Q: The target is a response regulator from Spirosoma, or possibly one domain of it: MAPVVPQQWIAFLDADEEDFIFWQFGFKKWGNATELHWFLSAETFLANVTEIKSKPKAMILDGIVPYGSEKAWLTTFLEHVCCQDIPIYLLSAQYNSKDKKDYLDLGAAEYLIKPNTAEELQHTVRQVMTCLNSWHKGI

The starting design is a 65-residue minibinder: MTEEEYLKQPTVQFVIEQLKKNGMTSEKDRLGWAMLAYDLKMEEGPAAFTRFLNLVIEKHKKAAQ

Backbone model:
């Protein structure tokens, strides 16, 4: 029987599963077929993380509830053993320069704008992969 | 595949027409989605293609509200 090999994967936290499907195909096509695993909420992710054999290589946070909790969850994940040494991305529906500054100052890897077209999806996937590939170089 | 090669494919033409009928006015946006949908059909099959196309249409309609 072949040994189990840990998979390279990205945690995608979003209340809207339909948005996840677009990202899943984007990473398959432009992100070296990197697997995305969807979690409804930060709480759901944490409830499952101890049973997962390998840590995610990155985390994308989008639409986390309750409203206004994104900075608190970012801080929590940056200090959590599952996630403290991986890039964490914040996905926003609209650009906000104060939020961008706050997220980056807290330690987010990137502040991303939710794509509305296939071209924007491709660009954003490539941006995530570029940052991810350089993340371990910067350590 | 180049965009010219995609435009020759019946599946791509079909998606472009479906997106037009559903109010997507940007030619560039229609082609972008159609190329992705074509690749999905070739890699995952017709059921995944149909689901994806429906989700693109729903996303567009929701943004227009």
């Amino acid at each position: 029987m072949a040994p189990v090999v840990p998979q390279q994967w990205i945690a995608f936290l979003d209340a809207d599963e339909e948005d996840f499907i677009f990202w899943q195909f984007g990473f398959k096509k432009w992100g070296n077929a990197t697997e995305l695993h969807w979690f409804l909420s930060a709480e759901t992710f944490l409830a499952n993380v101890t049973e997962i054999k390998s840590k995610p290589k990155a985390m994308i946070l989008d639409g986390i509830v309750p409203y206004g909790s994104e900075k608190a969850w970012l801080t929590t994940f940056l200090e959590h053993v599952c996630c403290q040494d991986i890039p964490i991305y914040l996905l926003s529906a609209q650009y906000n320069s104060k939020d961008k500054k706050d997220y980056l100052d807290l330690g987010a890897a990137e502040y991303l704008i939710k794509p509305n077209t296939a071209e924007e999806l491709q660009h954003t996937v490539r941006q995530v992969m570029t940052c991810l590939n350089s993340w371990h170089k910067g350590i | 595949m180049t965009e010219e090669e995609y435009l020759k494919q019946p599946t791509v033409q079909f998606v472009i027409e479906q997106l037009k009928k559903n109010g997507m006015t940007s030619e560039k946006d229609r082609l972008g989605w159609a190329m992705l949908a074509y690749d999905l059909k070739m890699e995952e099959g017709p059921a995944a293609f149909t689901r994806f196309l429906n989700l693109v249409i729903e996303k567009h309609k929701k943004a227009a509200q």

Where do they meet?

A: The binder's third and fourth helices lie against a hydrophobic patch formed by target Ile21, Phe22, Phe25 and Trp30. Bordering it are target Glu18, Lys28 and Lys29, and a loop where Asn116 and Thr117 lead into a helix at Ala118 and Glu119. All structures and binding changes here are computed predictions, not measurements.

Q: Take binder Asp29 to Glu, Gly32 to Leu and Ala63 to Met together. Is that candidate predicted to bind more strongly than the start, or more weakly?

A: Far more strongly, and it becomes the template for further substitutions. Asp29 only rested against target Thr117. Glu29 hydrogen-bonds to it and to the backbone of Ala118 and Glu119. Gly32 hardly reached the target, whereas Leu32 covers target Trp30, Ala118 and Glu119. Met63 adds contact with target Asn116 and Thr117. This candidate alone cannot show which substitution matters most.

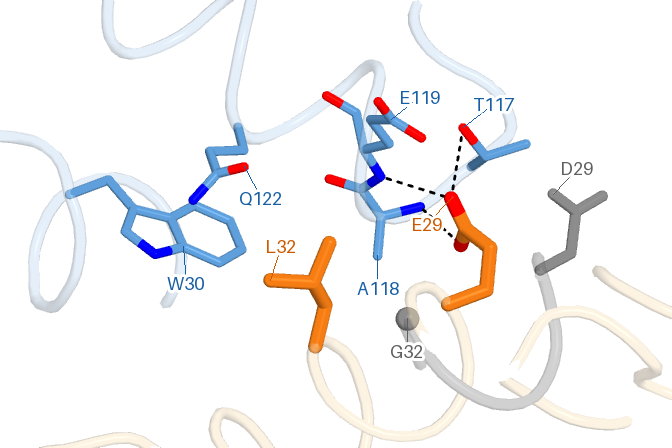
Asp29 to Glu and Gly32 to Leu, with old side chains gray, new ones orange, and target residues including Trp30, Thr117 and Glu119 blue. Only one of the repeated predictions is pictured each time, with dashes for its possible hydrogen bonds; some don't hold up in repeat predictions, and the text doesn't count them.

Q: Is binder Leu55 to Arg expected to increase affinity?

A: No, little change is expected, so the template stays. Arginine keeps leucine's contacts with target Glu18 and Phe22 and adds a hydrogen bond to the Glu18 backbone, while binder Lys59 gains a salt bridge to target Asp19. The cost of taking polar groups out of water may offset these gains.

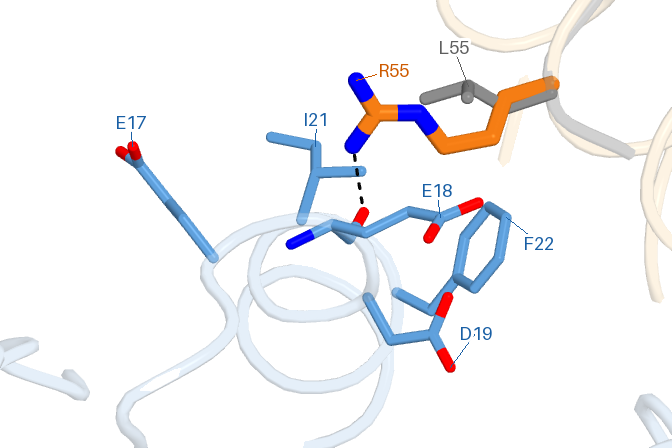
Leu55 to Arg beside target Glu18, Asp19, Ile21 and Phe22.

Q: With binder Glu29 to Leu, is modelled binding tighter than the template's?

A: No, far less tight. The candidate has no reliable bound position, so its contacts are unknown. Leucine cannot make glutamate's hydrogen bonds to target Thr117 and the backbone of Ala118 and Glu119. Exposed backbone NH groups at the start of a helix suit a carboxylate, which may explain the loss.

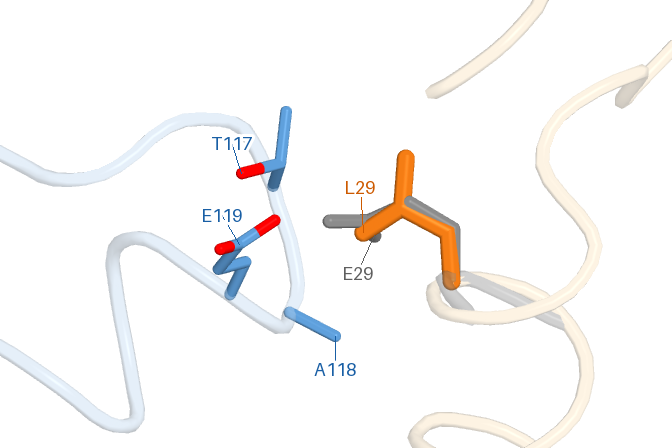
Glu29 to Leu, laid onto the earlier design's pose, with target Thr117, Ala118 and Glu119.

Q: How does binder Glu44 to Lys affect the computed favourability of binding?

A: It goes up, and Lys44 joins the template. Both side chains lean on target Phe25 from the third helix, and binder Glu43 stops packing against target Lys28. These contacts don't explain the gain.

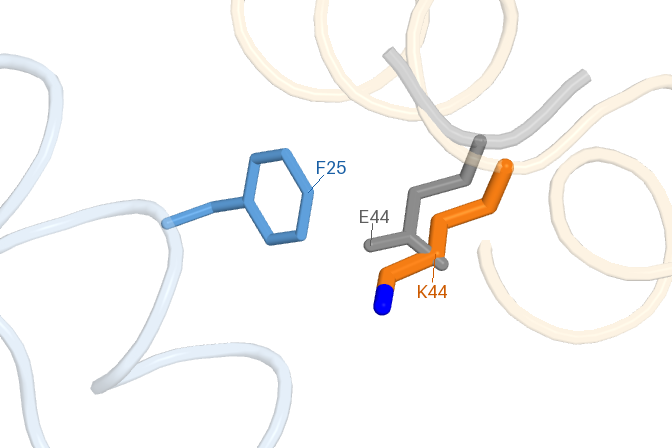
Glu44 to Lys beside target Phe25.

Q: Do binder Glu29 to Gln, Leu36 to Phe and Glu43 to Met make a stronger or a weaker predicted binder?

A: A much weaker one, with no dependable pose. In the template, Leu36 sits among target Phe25, Lys29 and Trp30, and Glu43 forms a salt bridge with target Lys28. Crowding at 36, loss of that bridge, or loss of the charge at 29 could each contribute.

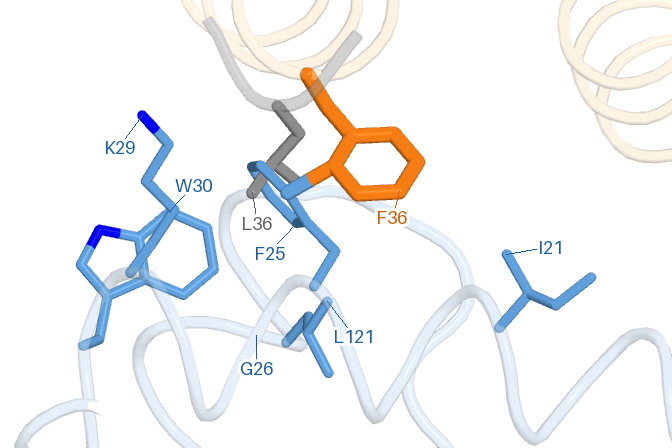
Leu36 to Phe among target Phe25, Gly26, Lys29 and Trp30.

Q: Should we expect higher affinity from binder Tyr6 to Gln, Leu36 to Tyr and Lys59 to Trp?

A: No, a large decrease is expected, and the binder's placement becomes uncertain. Tyr6, in the first helix, hydrogen-bonded to target Lys29, and Lys59, in the fourth, lay against target Phe22 and Asn116. Large rings at 36 and 59 may fit poorly, but the effects are not separated here.

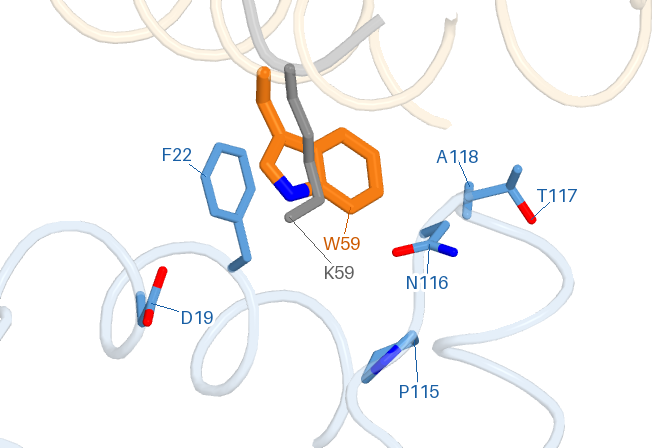
Lys59 to Trp near target Asp19, Phe22, Pro115 and Asn116.

Q: Does binder Leu36 to Tyr alone give tighter predicted binding than the template?

A: No, far less tight, again without a trustworthy pose. This substitution is therefore damaging by itself. The space among target Phe25, Lys29 and Trp30 probably fits leucine but not an aromatic ring, which also agrees with the candidate carrying phenylalanine there.

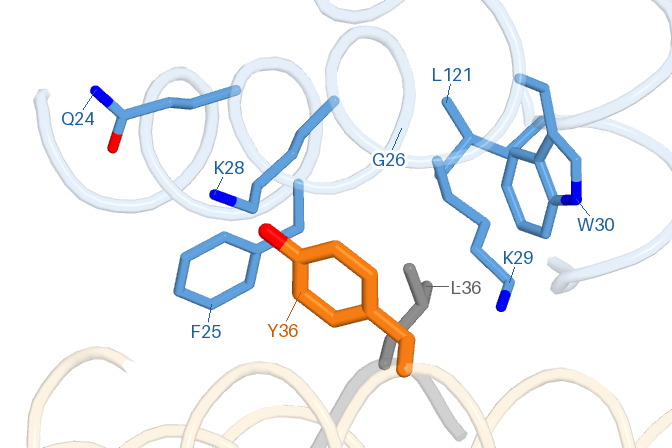
Leu36 to Tyr among target Phe25, Gly26, Lys29 and Trp30.

Q: Now that the template has Lys44, what does binder Leu55 to Arg do to the computed favourability of binding?

A: It is essentially unaffected, and Leu55 stays. Here leucine touches only target Phe22. Arginine also reaches target Glu18, hydrogen-bonds to its backbone and forms a salt bridge with Asp19. Once more, extra polar contacts at this edge bring no clear benefit.

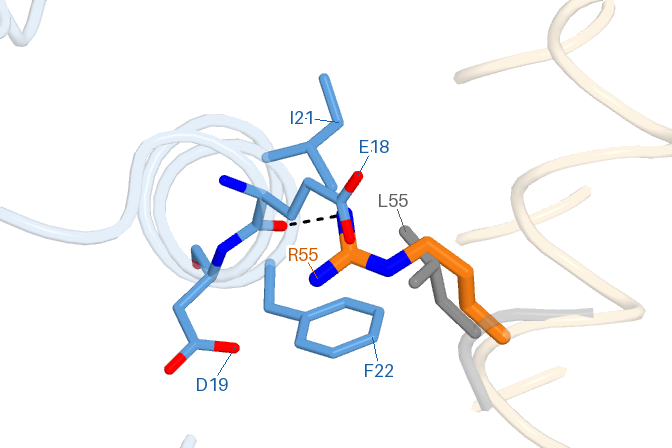
Leu55 to Arg with target Glu18, Asp19, Ile21 and Phe22.

Q: Which describes the prediction for binder Leu40 to Glu, Leu55 to Ser and Lys59 to Ile: stronger or weaker?

A: Far weaker, and no bound arrangement is credible. Leu40 covered target Ile21 and Phe25, while Leu55 and Lys59 both met target Phe22. A charge at 40, a small polar group at 55 and a branched side chain at 59 could all disturb that hydrophobic packing, so none can be singled out.

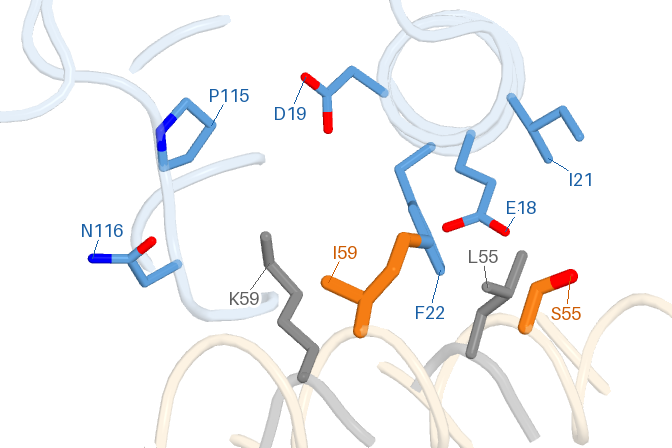
Lys59 to Ile and Leu55 to Ser near target Glu18, Phe22 and Asn116.

Q: Is binder Trp33 to Phe expected to raise affinity?

A: No, a steep drop is expected. Tryptophan spans target Phe22, Thr117 and Ala118, linking the hydrophobic patch to the loop. The smaller ring may be unable to bridge them, though the candidate's pose is too uncertain to confirm it.

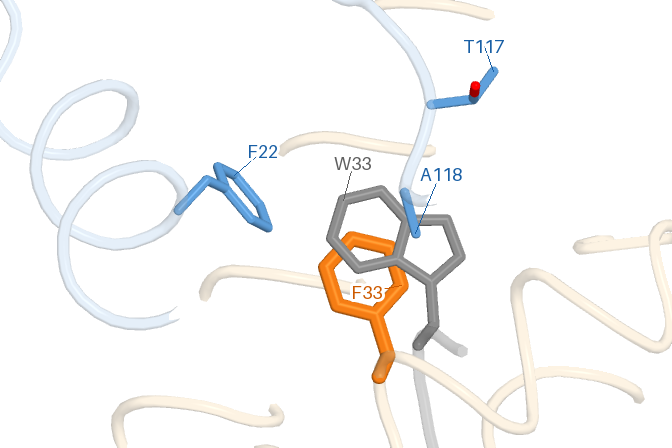
Trp33 to Phe beside target Phe22, Thr117 and Ala118.

Q: Does the candidate with binder Asp39 to Tyr hold the target more tightly in the predictions?

A: No, much less tightly, and it cannot be placed with confidence. Asp39 formed a salt bridge with target Lys29. Tyrosine removes the charge and adds bulk, and either could be responsible.

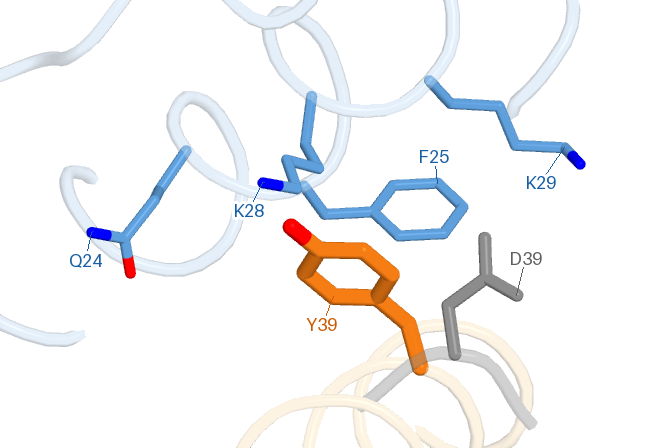
Asp39 to Tyr near target Phe25, Lys28 and Lys29.

Q: How does the modelled favourability of binding respond to binder Lys59 to Val?

A: It falls sharply. Valine still touches target Phe22 but loses lysine's contact with Asn116, and binder Met63 loses contact with target Thr117. Lysine's long, flexible chain seems suited to lying across the ring and reaching the loop. That also fits the candidates carrying isoleucine or tryptophan here.

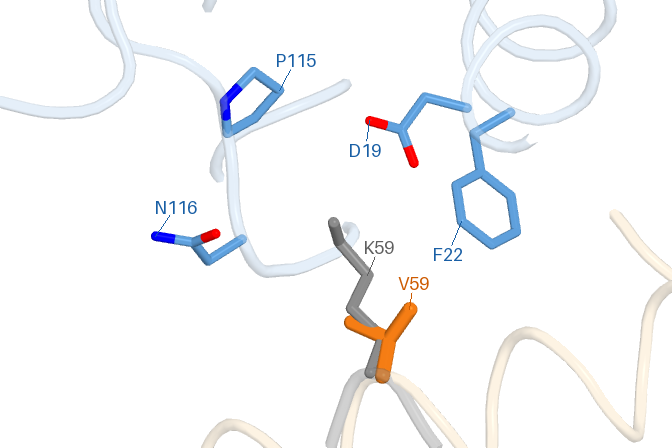
Lys59 to Val near target Asp19, Phe22, Pro115 and Asn116.

Q: With binder Tyr6 to Phe, Leu36 to Asn and Leu40 to Tyr, is predicted binding stronger or weaker?

A: Much weaker, with no settled pose. Phe6 lacks the hydroxyl for a hydrogen bond to target Lys29. Asn36 puts a polar group where leucine met target Phe25 and Trp30, and Tyr40 adds bulk near target Ile21 and Phe25. Any of these might hurt.

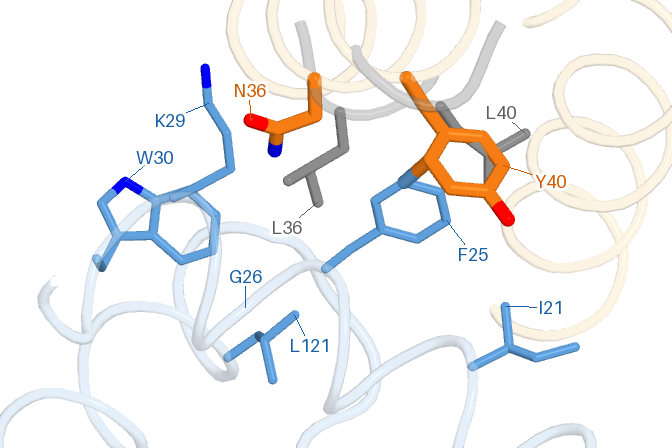
Leu36 to Asn and Leu40 to Tyr with target Ile21, Phe25, Lys29 and Trp30.

Q: Is an increase in affinity expected from binder Leu40 to Val?

A: Yes, an increase is expected, and Val40 enters the template. Valine touches target Ile21 and Phe25, as leucine did. Elsewhere, binder Glu29 gains packing against target Glu119, while binder Glu58 comes near the like-charged target Glu18. A smaller hydrophobic side chain may let the helix settle better, but the contacts don't establish that.

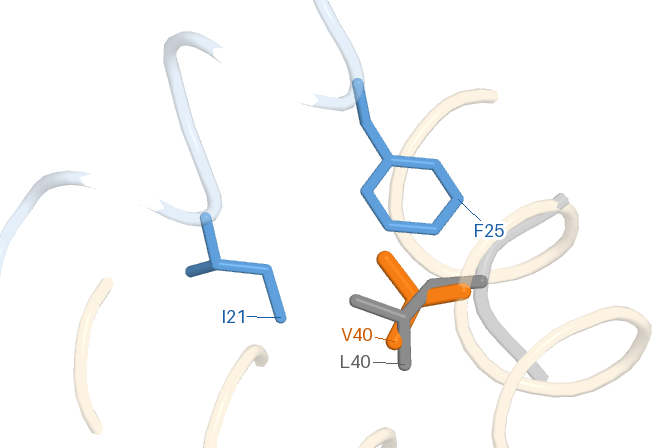
Leu40 to Val beside target Ile21 and Phe25.

Q: Does returning binder Glu29 to Asp tighten computed binding?

A: No, it is about as tight, and Glu29 stays. Aspartate loses the hydrogen bond to target Thr117 but keeps those to the backbone of Ala118 and Glu119. Binder Leu32 also gains contact with target Gln122. A carboxylate facing that backbone appears to matter more than side-chain length.

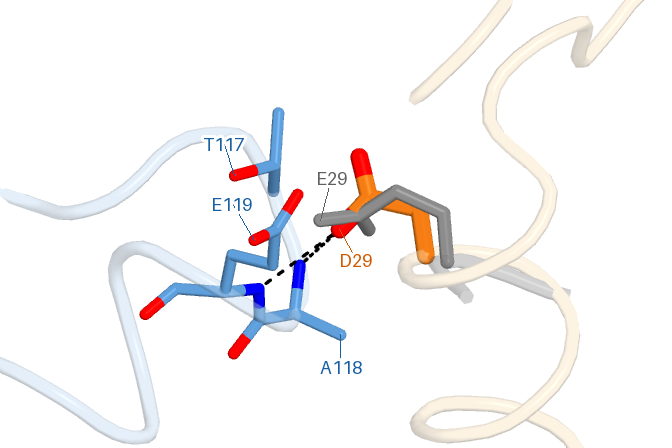
Glu29 to Asp with target Thr117, Ala118 and Glu119.

Q: How do binder Met42 to Lys, His60 to Leu and Met63 to Ala affect the predicted favourability of binding?

A: It hardly moves, so the template is kept. Positions 42 and 60 have no lasting contact with the target before or after. Alanine gives up methionine's contacts with target Asn116 and Thr117, suggesting these are dispensable, unless the other substitutions compensate.

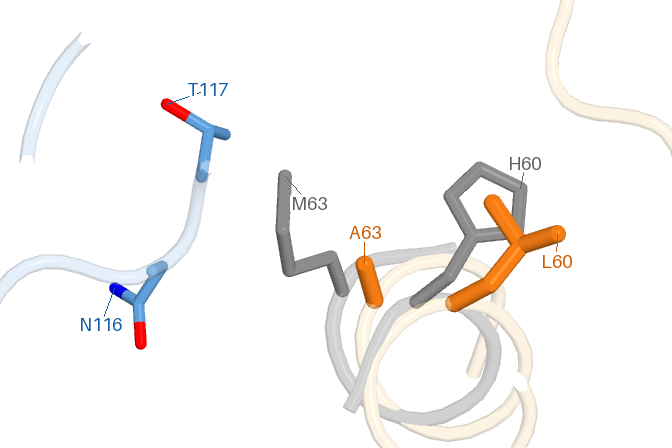
Met63 to Ala and His60 to Leu, with target Asn116 and Thr117.

Q: Which design is best overall?

A: The template carrying Asp29 to Glu, Gly32 to Leu, Leu40 to Val, Glu44 to Lys and Ala63 to Met. It is predicted to bind far better than the start, with a confidently modelled interface. Its sequence is: MTEEEYLKQPTVQFVIEQLKKNGMTSEKERLLWAMLAYDVKMEKGPAAFTRFLNLVIEKHKKMAQ

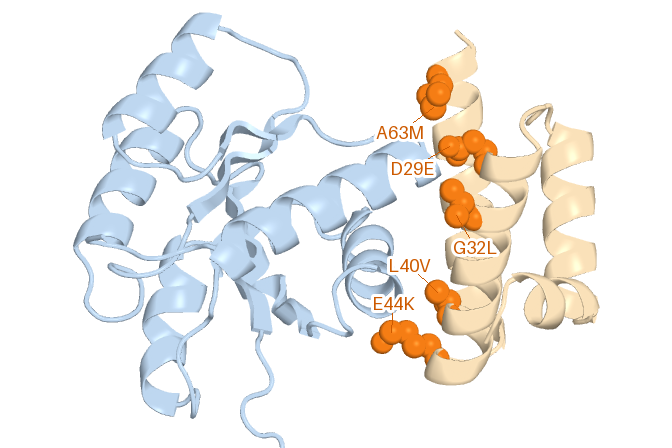
The final complex, with the target pale blue, the binder pale orange, and side chains that differ from the start as orange spheres.

Q: What does this target want from a binder?

A: The predictions favour a closely fitted hydrophobic face on the binder's third helix: tryptophan at 33 between target Phe22 and the loop, leucine at 36 against target Phe25 and Trp30, and compact valine at 40. Leucine at 32 probably helps too, since reversing its companion substitutions changes little, though it is never tested alone.

Around that face, they favour a carboxylate at binder 29 for the backbone of target Ala118 and Glu119, aspartate at 39 opposite target Lys29, and lysine at 59 reaching target Phe22 and Asn116. Lysine is preferred to glutamate at binder 44 for unclear reasons, while 55 accepts leucine or arginine.

They argue against leucine at binder 29, a smaller ring at 33, tyrosine at 36 or 39, and a short, branched side chain at 59.